# Reading a nanobody interface on glutaminase

The target is glutaminase (glsA) from Synechocystis sp., an enzyme that hydrolyzes glutamine to glutamate. The binder, a nanobody, sits against one helix and its neighboring loops.

Target sequence: MGIGVNSDPKVVHHQSIPKPNAMAIANYRAITTKQWQTWVEAARLQALNGKLPQYIPQLSLVDPGNFALDIGDQNGIIYEAGDTDLTFSLMSVVKPFLWLYILHHRGWQWAEQKVGDRPSHLPFNSVEQLEQDGGYPRNTMVNSGAICLAGHIPGATIEQRCENFLTWLNHTAQCQLWLDQELLASVHSLPNPRNLAIAHLLAAKGYVEDATLALETYNQLCCLSGCLKDLFKLGLMLQCPQPPLQPDTTARVKATMAKAGLYEMSEAFFRRTGFICKSGVSGLILACLPAPSPTIFACYSPPLNEEGNPVAPLALLEFLAEFTSRN

Starting nanobody: EVQLVESGGGLVQPGGSLRLSCAASGFTFSSYGMAWYRQAPGKGRELVAGIYSGGSTSYADSVKGRFTISRDNAKNTLYLQMNSLRPEDTAVYYCATSQWLEYGHKTLYWGQGTLVTVSS

Folding the sequences together gives this model.
């Protein structure tokens, strides 16, 4: 994996080894409507080879043809396609914003004692990776890191903890997210022995005080739901932080996303494209694109590849990367 | 070489039915999702129905309840059963697929199309 200067989390936007094509450019407003339509058609055809997740019944029942795309910046939408009124759960896309919450309220010095900033060598839900690391989670984009941080949201009850986070996120990003109670019930209806084992190991090693509280808070955060407009605004918050959010705080979150936001492909994809992404199993990719004007890509398409990344959003990002490398 | 050949189009009265077929060759048919698209004169191409890896299906709102996508993996054939046809269903119908390769390396395949005309 990356060694030396590129492993420093604060280097993501000041990286000493920029990708030549990704860092030089892009004028996404120069892409024609016809070109966008062609790319969307191709991406949705590729999604035919994806699959819905089976381990969360509510997600296995969605229409696999659902699709929504926004790309834009502070000045507005550059291109929009699909049904932007569709709603979806954030699932793992919540993890960058949980990291942002903890960094904003507790600071880096406290946070680094609880979670690392290194890629995982094993799957995102691995108990084995956590055991090998003595209970210290590799990063906040894997389940062990996110469960650990969820255990540190203040509140007397699980519901207060979730509400504190939700209220802060909605206010700070100007979103209208909500806790999807039906999805939460679906999550509760299934055993998740890996996450349970993770929560107990974190508690046994002193990284959270209460395993049950940490795990259930995490489960509720993953069931926060919204529409494409909310996802886009979450991206704007990362790319264009406003006081009291500090630019260093969002830069740290983006550094972790570059290392770990797309599972196994994260570092290679970032090195090749400069795109900073987080995927979620409901079918989401949120990406920060390099450009003179900070640009956000927000896309929903339920079918996933074998790694768990959504097929059509990833295909669209590949088309964008090819376009920018040619210019 | 991947080939997709549509058939079954024709002239039909409103309220009638047609069954389109797409004969596929040159790839492991059962491993890939398939779709029907259509293009009316002067309009862009639109997705009509898809059958995904794993067996899930999806339909455009304009055809839900009237059209059914299905496949026969033993015959390497994709079908579209179209019932309760309307004049606005008039279009050239294409079957399509994509071979899933590593990112950046996808190949799209389209058939030549079969014309469906719904008219009195």
């Amino acid at each position: 994996m990356g060694i030396g200067v590129n492993s420093d989390p604060k280097v993501v936007h000041h990286q000493s080894i920029p990708k030549p094509n990704a860092m030089a450019i892009a004028n996404y407003r120069a892409i024609t409507t016809k070109q966008w339509q062609t790319w969307v058609e191709a991406a949705r055809l590729q999604a035919l080879n994806g699959k819905l997740p089976q381990y969360i019944p509510q997600l296995s029942l969605v229409d696999p043809g659902n699709f929504a795309l926004d790309i834009g910046d502070q000045n507005g939408i550059i291109y929009e396609a699909g049904d932007t009124d569709l709603t979806f759960s954030l699932m793992s896309v919540v993890k960058p914003f949980l990291w942002l919450y903890i960094l904003h309220h507790r600071g880096w010095q406290w946070a680094e004692q609880k979670v690392g900033d290194r890629p995982s060598h094993l799957p995102f839900n691995s108990v084995e990776q956590l055991e090998q690391d003595g209970g210290y989670p590799r990063n906040t984009m894997v389940n062990s890191g996110a469960i650990c941080l969820a255990g540190h949201i203040p509140g007397a009850t699980i519901e207060q903890r979730c509400e504190n986070f939700l209220t802060w996120l909605n206010h700070t990003a100007q979103c209208q997210l909500w806790l999807d109670q039906e999805l939460l019930a679906s999550v509760h209806s299934l055993p998740n022995p890996r996450n349970l084992a993770i929560a107990h190991l974190l508690a046994a090693k002193g990284y959270v005080e209460d395993a049950t509280l940490a795990l259930e808070t995490y489960n509720q955060l993953c069931c926060l739901s919204g529409c494409l407009k909310d996802l886009f605004k979450l991206g704007l918050m990362l790319q264009c932080p406003q006081p009291p959010l500090q630019p260093d705080t969002t830069a740290r979150v983006k550094a972790t996303m570059a290392k770990a936001g797309l599972y196994e492909m994260s570092e290679a994809f970032f090195r090749r494209t400069g795109f900073i992404c987080k995927s979620g199993v409901s079918g989401l990719i949120l990406a920060c694109l390099p450009a003179p004007s900070p640009t956000i890509f927000a896309c929903y398409s339920p079918p996933l590849n074998e790694e768990g990344n959504p097929v059509a959003p990833l295909a669209l990002l590949e088309f964008l990367a090819e376009f920018t490398s040619r210019n | 070489e991947v080939q997709l050949v549509e058939s079954g189009g024709g002239l039909v009265q409103p309220g009638g039915s047609l069954r389109l077929s797409c004969a596929a060759s040159g790839f492991t048919f059962s491993s890939y999702g398939m779709a029907w698209y259509r293009q009316a004169p002067g309009k862009g191409r639109e997705l009509v129905a898809g059958i995904y890896s794993g067996g899930s299906t999806s339909y455009a709102d304009s055809v839900k309840g009237r059209f059914t996508i299905s496949r026969d993996n033993a015959k390497n054939t994709l079908y579209l059963q179209m019932n309760s046809l309307r004049p606005e269903d008039t279009a050239v119908y294409y079957c399509a697929t994509s071979q899933w390769l590593e990112y950046g390396h996808k190949t799209l395949y389209w058939g030549q199309g079969t014309l469906v005309t719904v008219s009195s």

Every structure and binding outcome here is computed, not measured. Numbering is sequential along each chain, with no antibody scheme.

The target helix presents hydrophobic L45 and L48 among polar E41, Q46 and N49, and a nearby loop adds D63, P64 and G65. The nanobody meets this surface with its framework and its three variable loops, CDR1 to CDR3. Each trial mutates the incumbent, the best nanobody so far.

## CDR2 and the base of CDR3

Problem 1. What do S58E, T107Y and L108D do together?

Solution. They are predicted to weaken binding greatly and are dropped. Binder S58 hydrogen-bonds to target D63 and the G65 backbone, while binder L108 rests on target A42 and L45. Glutamate beside an aspartate could cause repulsion, but the mutant cannot be placed reliably, so the cause is uncertain.

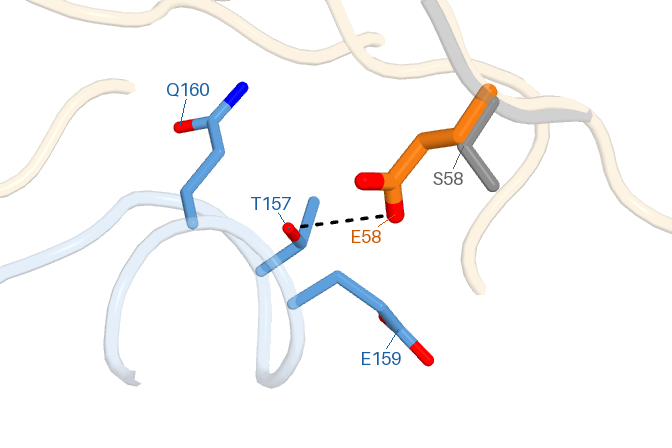
S58E near target T157, E159 and Q160, with the old binder overlaid on the new pose (old side chain gray, new orange, target blue). Here and below, any dashes link polar atoms that lie close in one sampled model; the description keeps to bonds found in a majority of the models.

Problem 2. How does S58Y fare alongside T107Y and L108D?

Solution. This set is also expected to hurt badly, and the starting design stays. Again no dependable pose emerges. Tyrosine is uncharged, so if binder position 58 is responsible in both trials, bulk or lost hydrogen bonds would explain more than charge does.

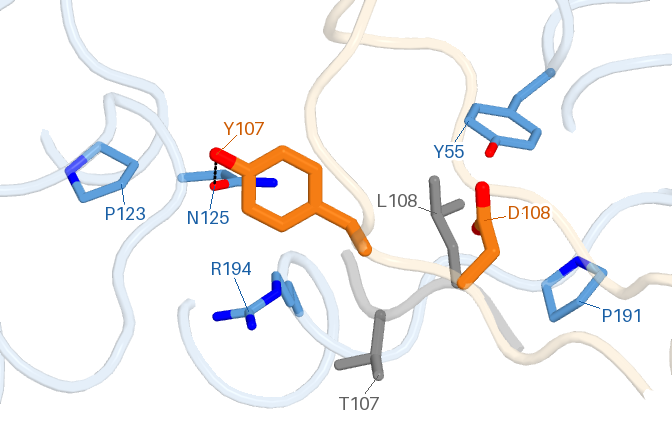
T107Y and L108D, overlaid on the new pose, with target Y55, P123, N125, P191 and R194.

Problem 3. What if G54E accompanies T107Y and L108D?

Solution. Predicted binding weakens sharply, so none is kept. Binder G54 has no stable contact, and its replacement only grazes target K51. The pose shifts: binder Y37 gains hydrogen bonds to the helix backbone, but binder A35, S53 and S58 lose contacts with target L48, N49 and D63, respectively. Glycine may permit a loop shape that glutamate cannot.

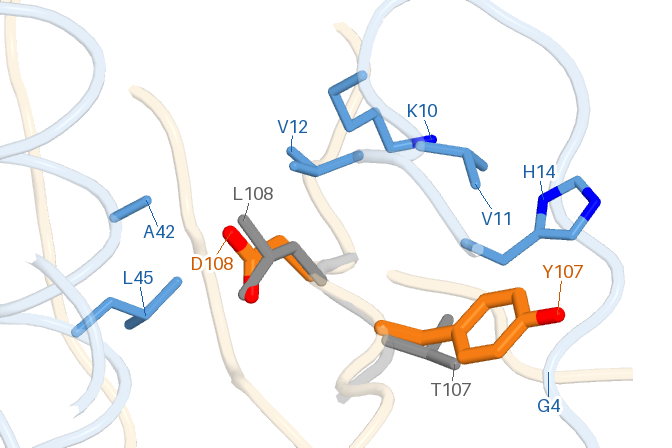
L108D and T107Y, overlaid on the new pose, with target residues including V12, A42 and L45.

Problem 4. And if S31D accompanies T107Y and L108D?

Solution. This is expected to help slightly, and all three mutations enter the incumbent. Binder positions 31 and 107 make no lasting contact before or after, and D108 keeps target L45 but gives up A42. These contacts do not explain the gain. Since the shared pair is tolerated here, the earlier losses probably stem from binder positions 58 and 54.

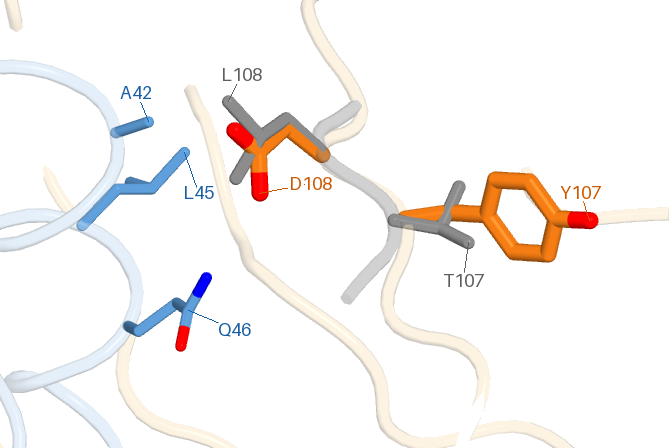
L108D and T107Y beside target A42, L45 and Q46.

## The middle of CDR2

Problem 5. What follows from pairing the reversion D31S with Y52W?

Solution. The pair is predicted to weaken binding severely and is discarded. Binder Y52 lies against target A47, L48, P64 and P303. Tryptophan keeps these partners and adds hydrogen bonds to the target backbone, while position 31 stays out of contact. However, binder A35 loses its packing and S53 its backbone bond with target L48, and the salt bridge from binder R45 to target E41 breaks. The larger ring may pry its neighbors away.

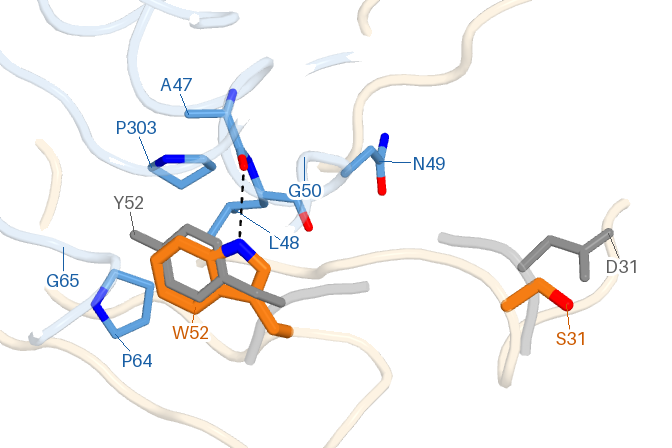
Y52W and D31S, with target residues including A47, L48, P64 and P303.

Problem 6. How do I51R and S56Y affect the design?

Solution. They are expected to hurt, so the incumbent stands. Binder S56 touches target P64, and tyrosine also reaches target L52 and hydrogen-bonds to Q54. Binder position 51 merely brushes target L48 either way. The added contacts do not account for the loss; perhaps arginine disturbs a position that usually faces the nanobody's core.

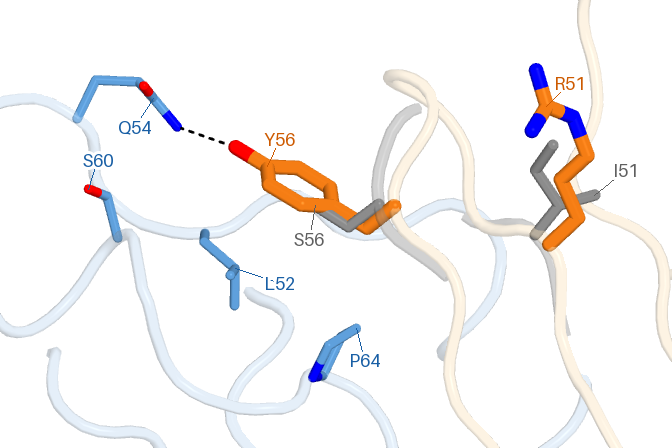
S56Y and I51R with target L52, Q54, S60 and P64.

## CDR3 and the target helix

Problem 7. What comes of L101T, E102P and Y103S?

Solution. The trio is predicted to strengthen binding and is carried forward. None of these positions touches the target steadily, before or after, so contacts offer no explanation. Proline may restrain the loop, or shedding exposed bulk may suit it, but no single mutation can take credit.

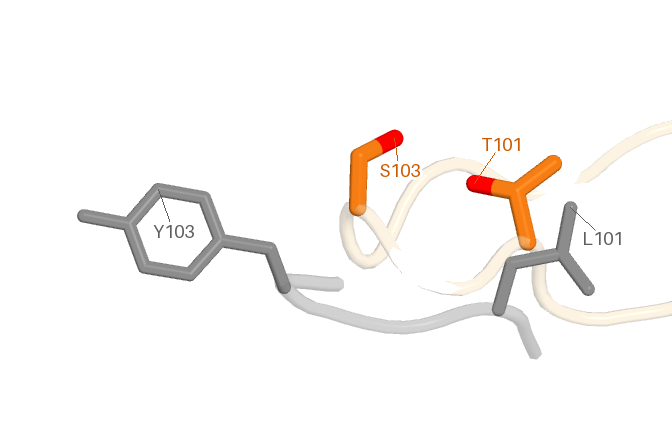
Y103S and L101T, with no target residue near enough to draw.

Problem 8. What is the effect of D31S, W100F and K106Y?

Solution. Predicted binding hardly moves, and the incumbent stays. Binder K106 hydrogen-bonds to target Q46 and lies against it, whereas tyrosine keeps only the packing. Unlike W100, binder F100 reaches target P9 and K10, and nearby CDR3 residues also meet the target's N-terminal stretch. Binder A96 leaves target L45, so gains and losses may cancel. The tolerance of D31S here points to Y52W as the likelier culprit in trial 5.

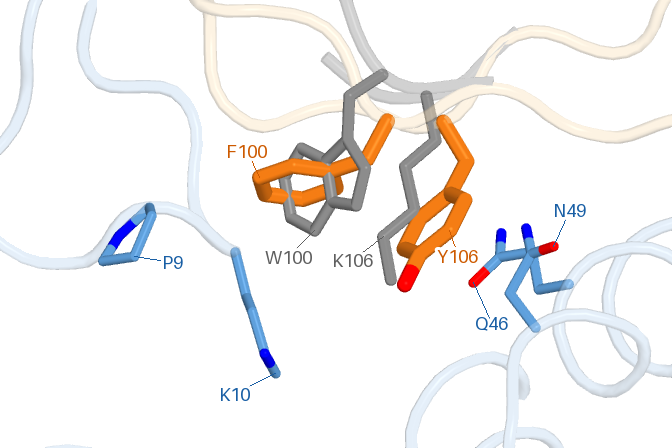
K106Y and W100F, overlaid on the new pose, with target P9, K10, Q46 and N49.

Problem 9. Where do H105T and K106W lead?

Solution. They are expected to make little difference and are not adopted. Tryptophan, a hydrogen-bond donor like lysine, preserves the bond to target Q46 and adds packing against N49. Binder position 105 remains out of contact, and binder S56 slips off target P64.

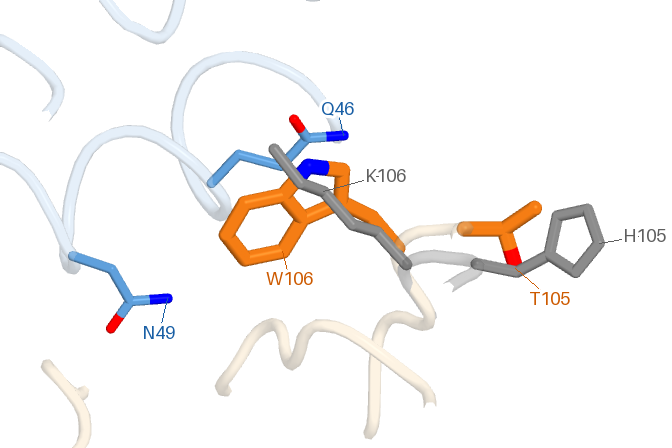
K106W and H105T near target Q46 and N49.

Problem 10. What about G50A, K106W and D108Q?

Solution. Modelled binding is about the same, leaving the incumbent in place. Binder position 50 skims target L48 as either residue. Glutamine, longer than aspartate and uncharged, extends from target L45 to A42 and I3. Binder W106 holds target Q46 and forms a backbone bond with target V12, while binder A96 loses target L45. Again, N-terminal contacts bring no net gain.

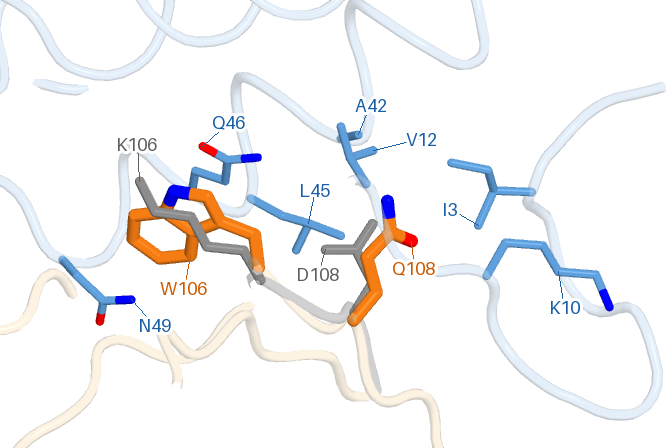
D108Q and K106W, overlaid on the new pose, with target residues including I3, V12, A42, L45 and Q46.

Problem 11. How does K106Y combine with D108Q?

Solution. The pair is expected neither to help nor to hurt, and is set aside. Binder Q108 adds target A42, but Y106 lacks lysine's hydrogen bond to target Q46, and binder A96 parts from target L45. The exchange appears roughly even.

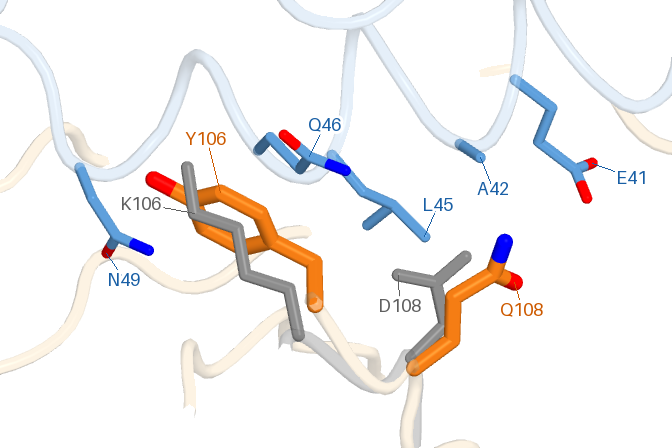
D108Q and K106Y along target E41, A42, L45, Q46 and N49.

Problem 12. What does D108Q do alone?

Solution. It leaves predicted binding essentially unchanged, so aspartate stays. Glutamine touches target A42 as well as L45, while binder K106 stops packing against target Q46. Neither the charge at binder position 108 nor its reach seems decisive.

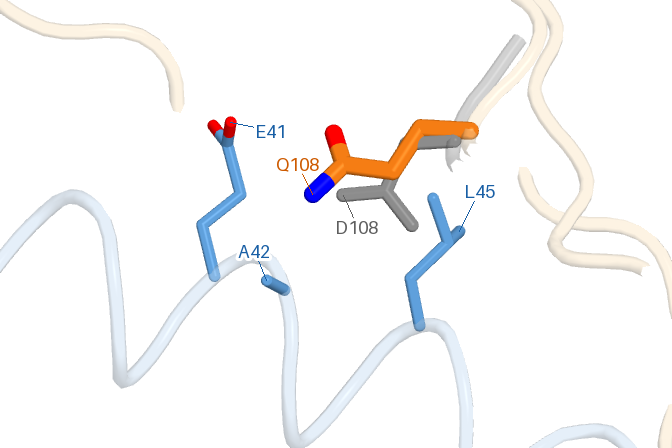
D108Q beside target E41, A42 and L45.

Problem 13. What happens with W100R, H105T and K106W?

Solution. Together they are predicted to strengthen binding, and all join the incumbent. Binder W106 retains lysine's hydrogen bond and packing with target Q46, while positions 100 and 105 have no persistent contact before or after. Trial 9 differs only by lacking W100R, so arginine makes the difference in this background. Contacts do not show why; a charged side chain may suit an exposed position better than a large aromatic one.

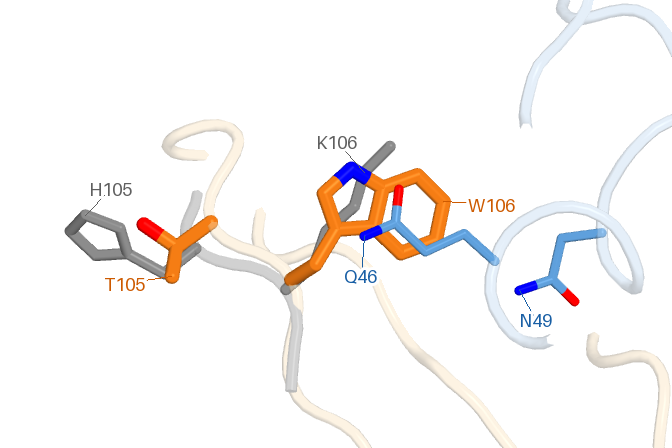
K106W and H105T with target Q46 and N49.

## CDR1 and the end of the helix

Problem 14. How does the design respond to D31Y?

Solution. No appreciable change in binding is predicted, and D31 is retained. Both side chains only graze target N49, although binder S56 and A96 lose their packing against target P64 and L45, respectively. Binder position 31 appears peripheral and permissive.

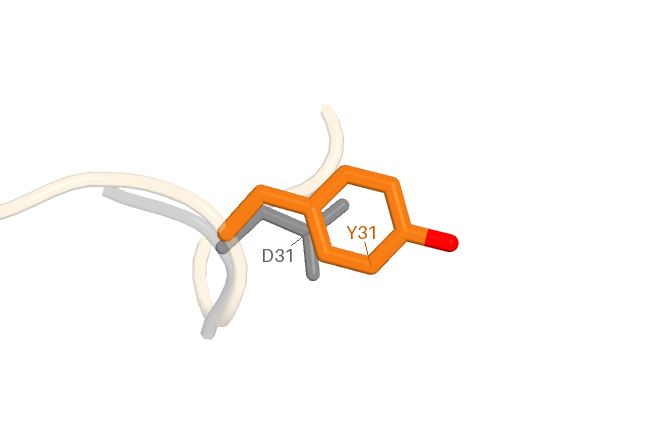
D31Y, with no target residue within drawing range.

Problem 15. What results from G33Q and W106S?

Solution. The pair is expected to hurt greatly and is rejected. In the incumbent, the backbone of binder G33 hydrogen-bonds to target N49, and binder W106 engages target Q46. The mutant has no trustworthy pose. Glutamine may crowd a close backbone approach, and serine may be too short to reach its partner, but the two effects cannot be separated.

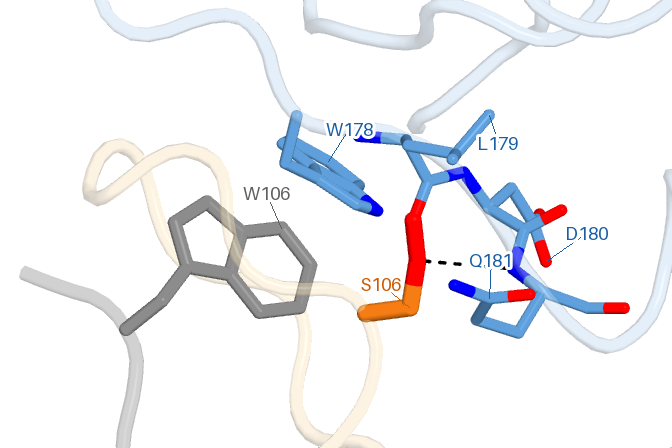
W106S, overlaid on the new pose, with target W178, L179, D180 and Q181.

## The whole interface

The best design comes from trial 13 and is predicted to bind far more strongly than the start. It carries S31D, W100R, L101T, E102P, Y103S, H105T, K106W, T107Y and L108D.

Final nanobody: EVQLVESGGGLVQPGGSLRLSCAASGFTFSDYGMAWYRQAPGKGRELVAGIYSGGSTSYADSVKGRFTISRDNAKNTLYLQMNSLRPEDTAVYYCATSQRTPSGTWYDYWGQGTLVTVSS

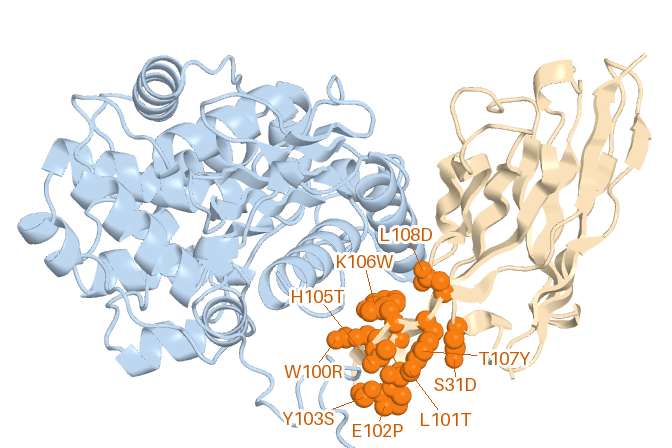
The final complex, with the target pale blue, the binder pale orange and side chains that differ from the start as orange spheres.

The predictions favor keeping the helix's leucines covered: target L45 by binder Y37, A96, S98 and W110, and target L48 by binder A35 and Y52. Polar contacts frame this patch. Positively charged binder R45 and K64 pair with target E41 and D63, the backbones of binder G33 and S98 bond to target N49, and binder S53 bonds backbone to backbone with target L48. Small, polar binder S58 fits the target's D63 to G65 loop.

In the binder's CDR3, lysine, tryptophan or tyrosine at 106 can reach target Q46, and position 108 accepts aspartate or glutamine. The clearest predicted gains lie outside steady contact, with arginine at 100 and threonine, proline and serine together at 101 to 103.

The predictions disfavor designs that enlarge binder G33, Y52, G54 or S58, or that combine I51R with S56Y, though each of these mutations is tested only alongside others. They favor preserving the existing fit against the helix and loop over adding contacts at its edges.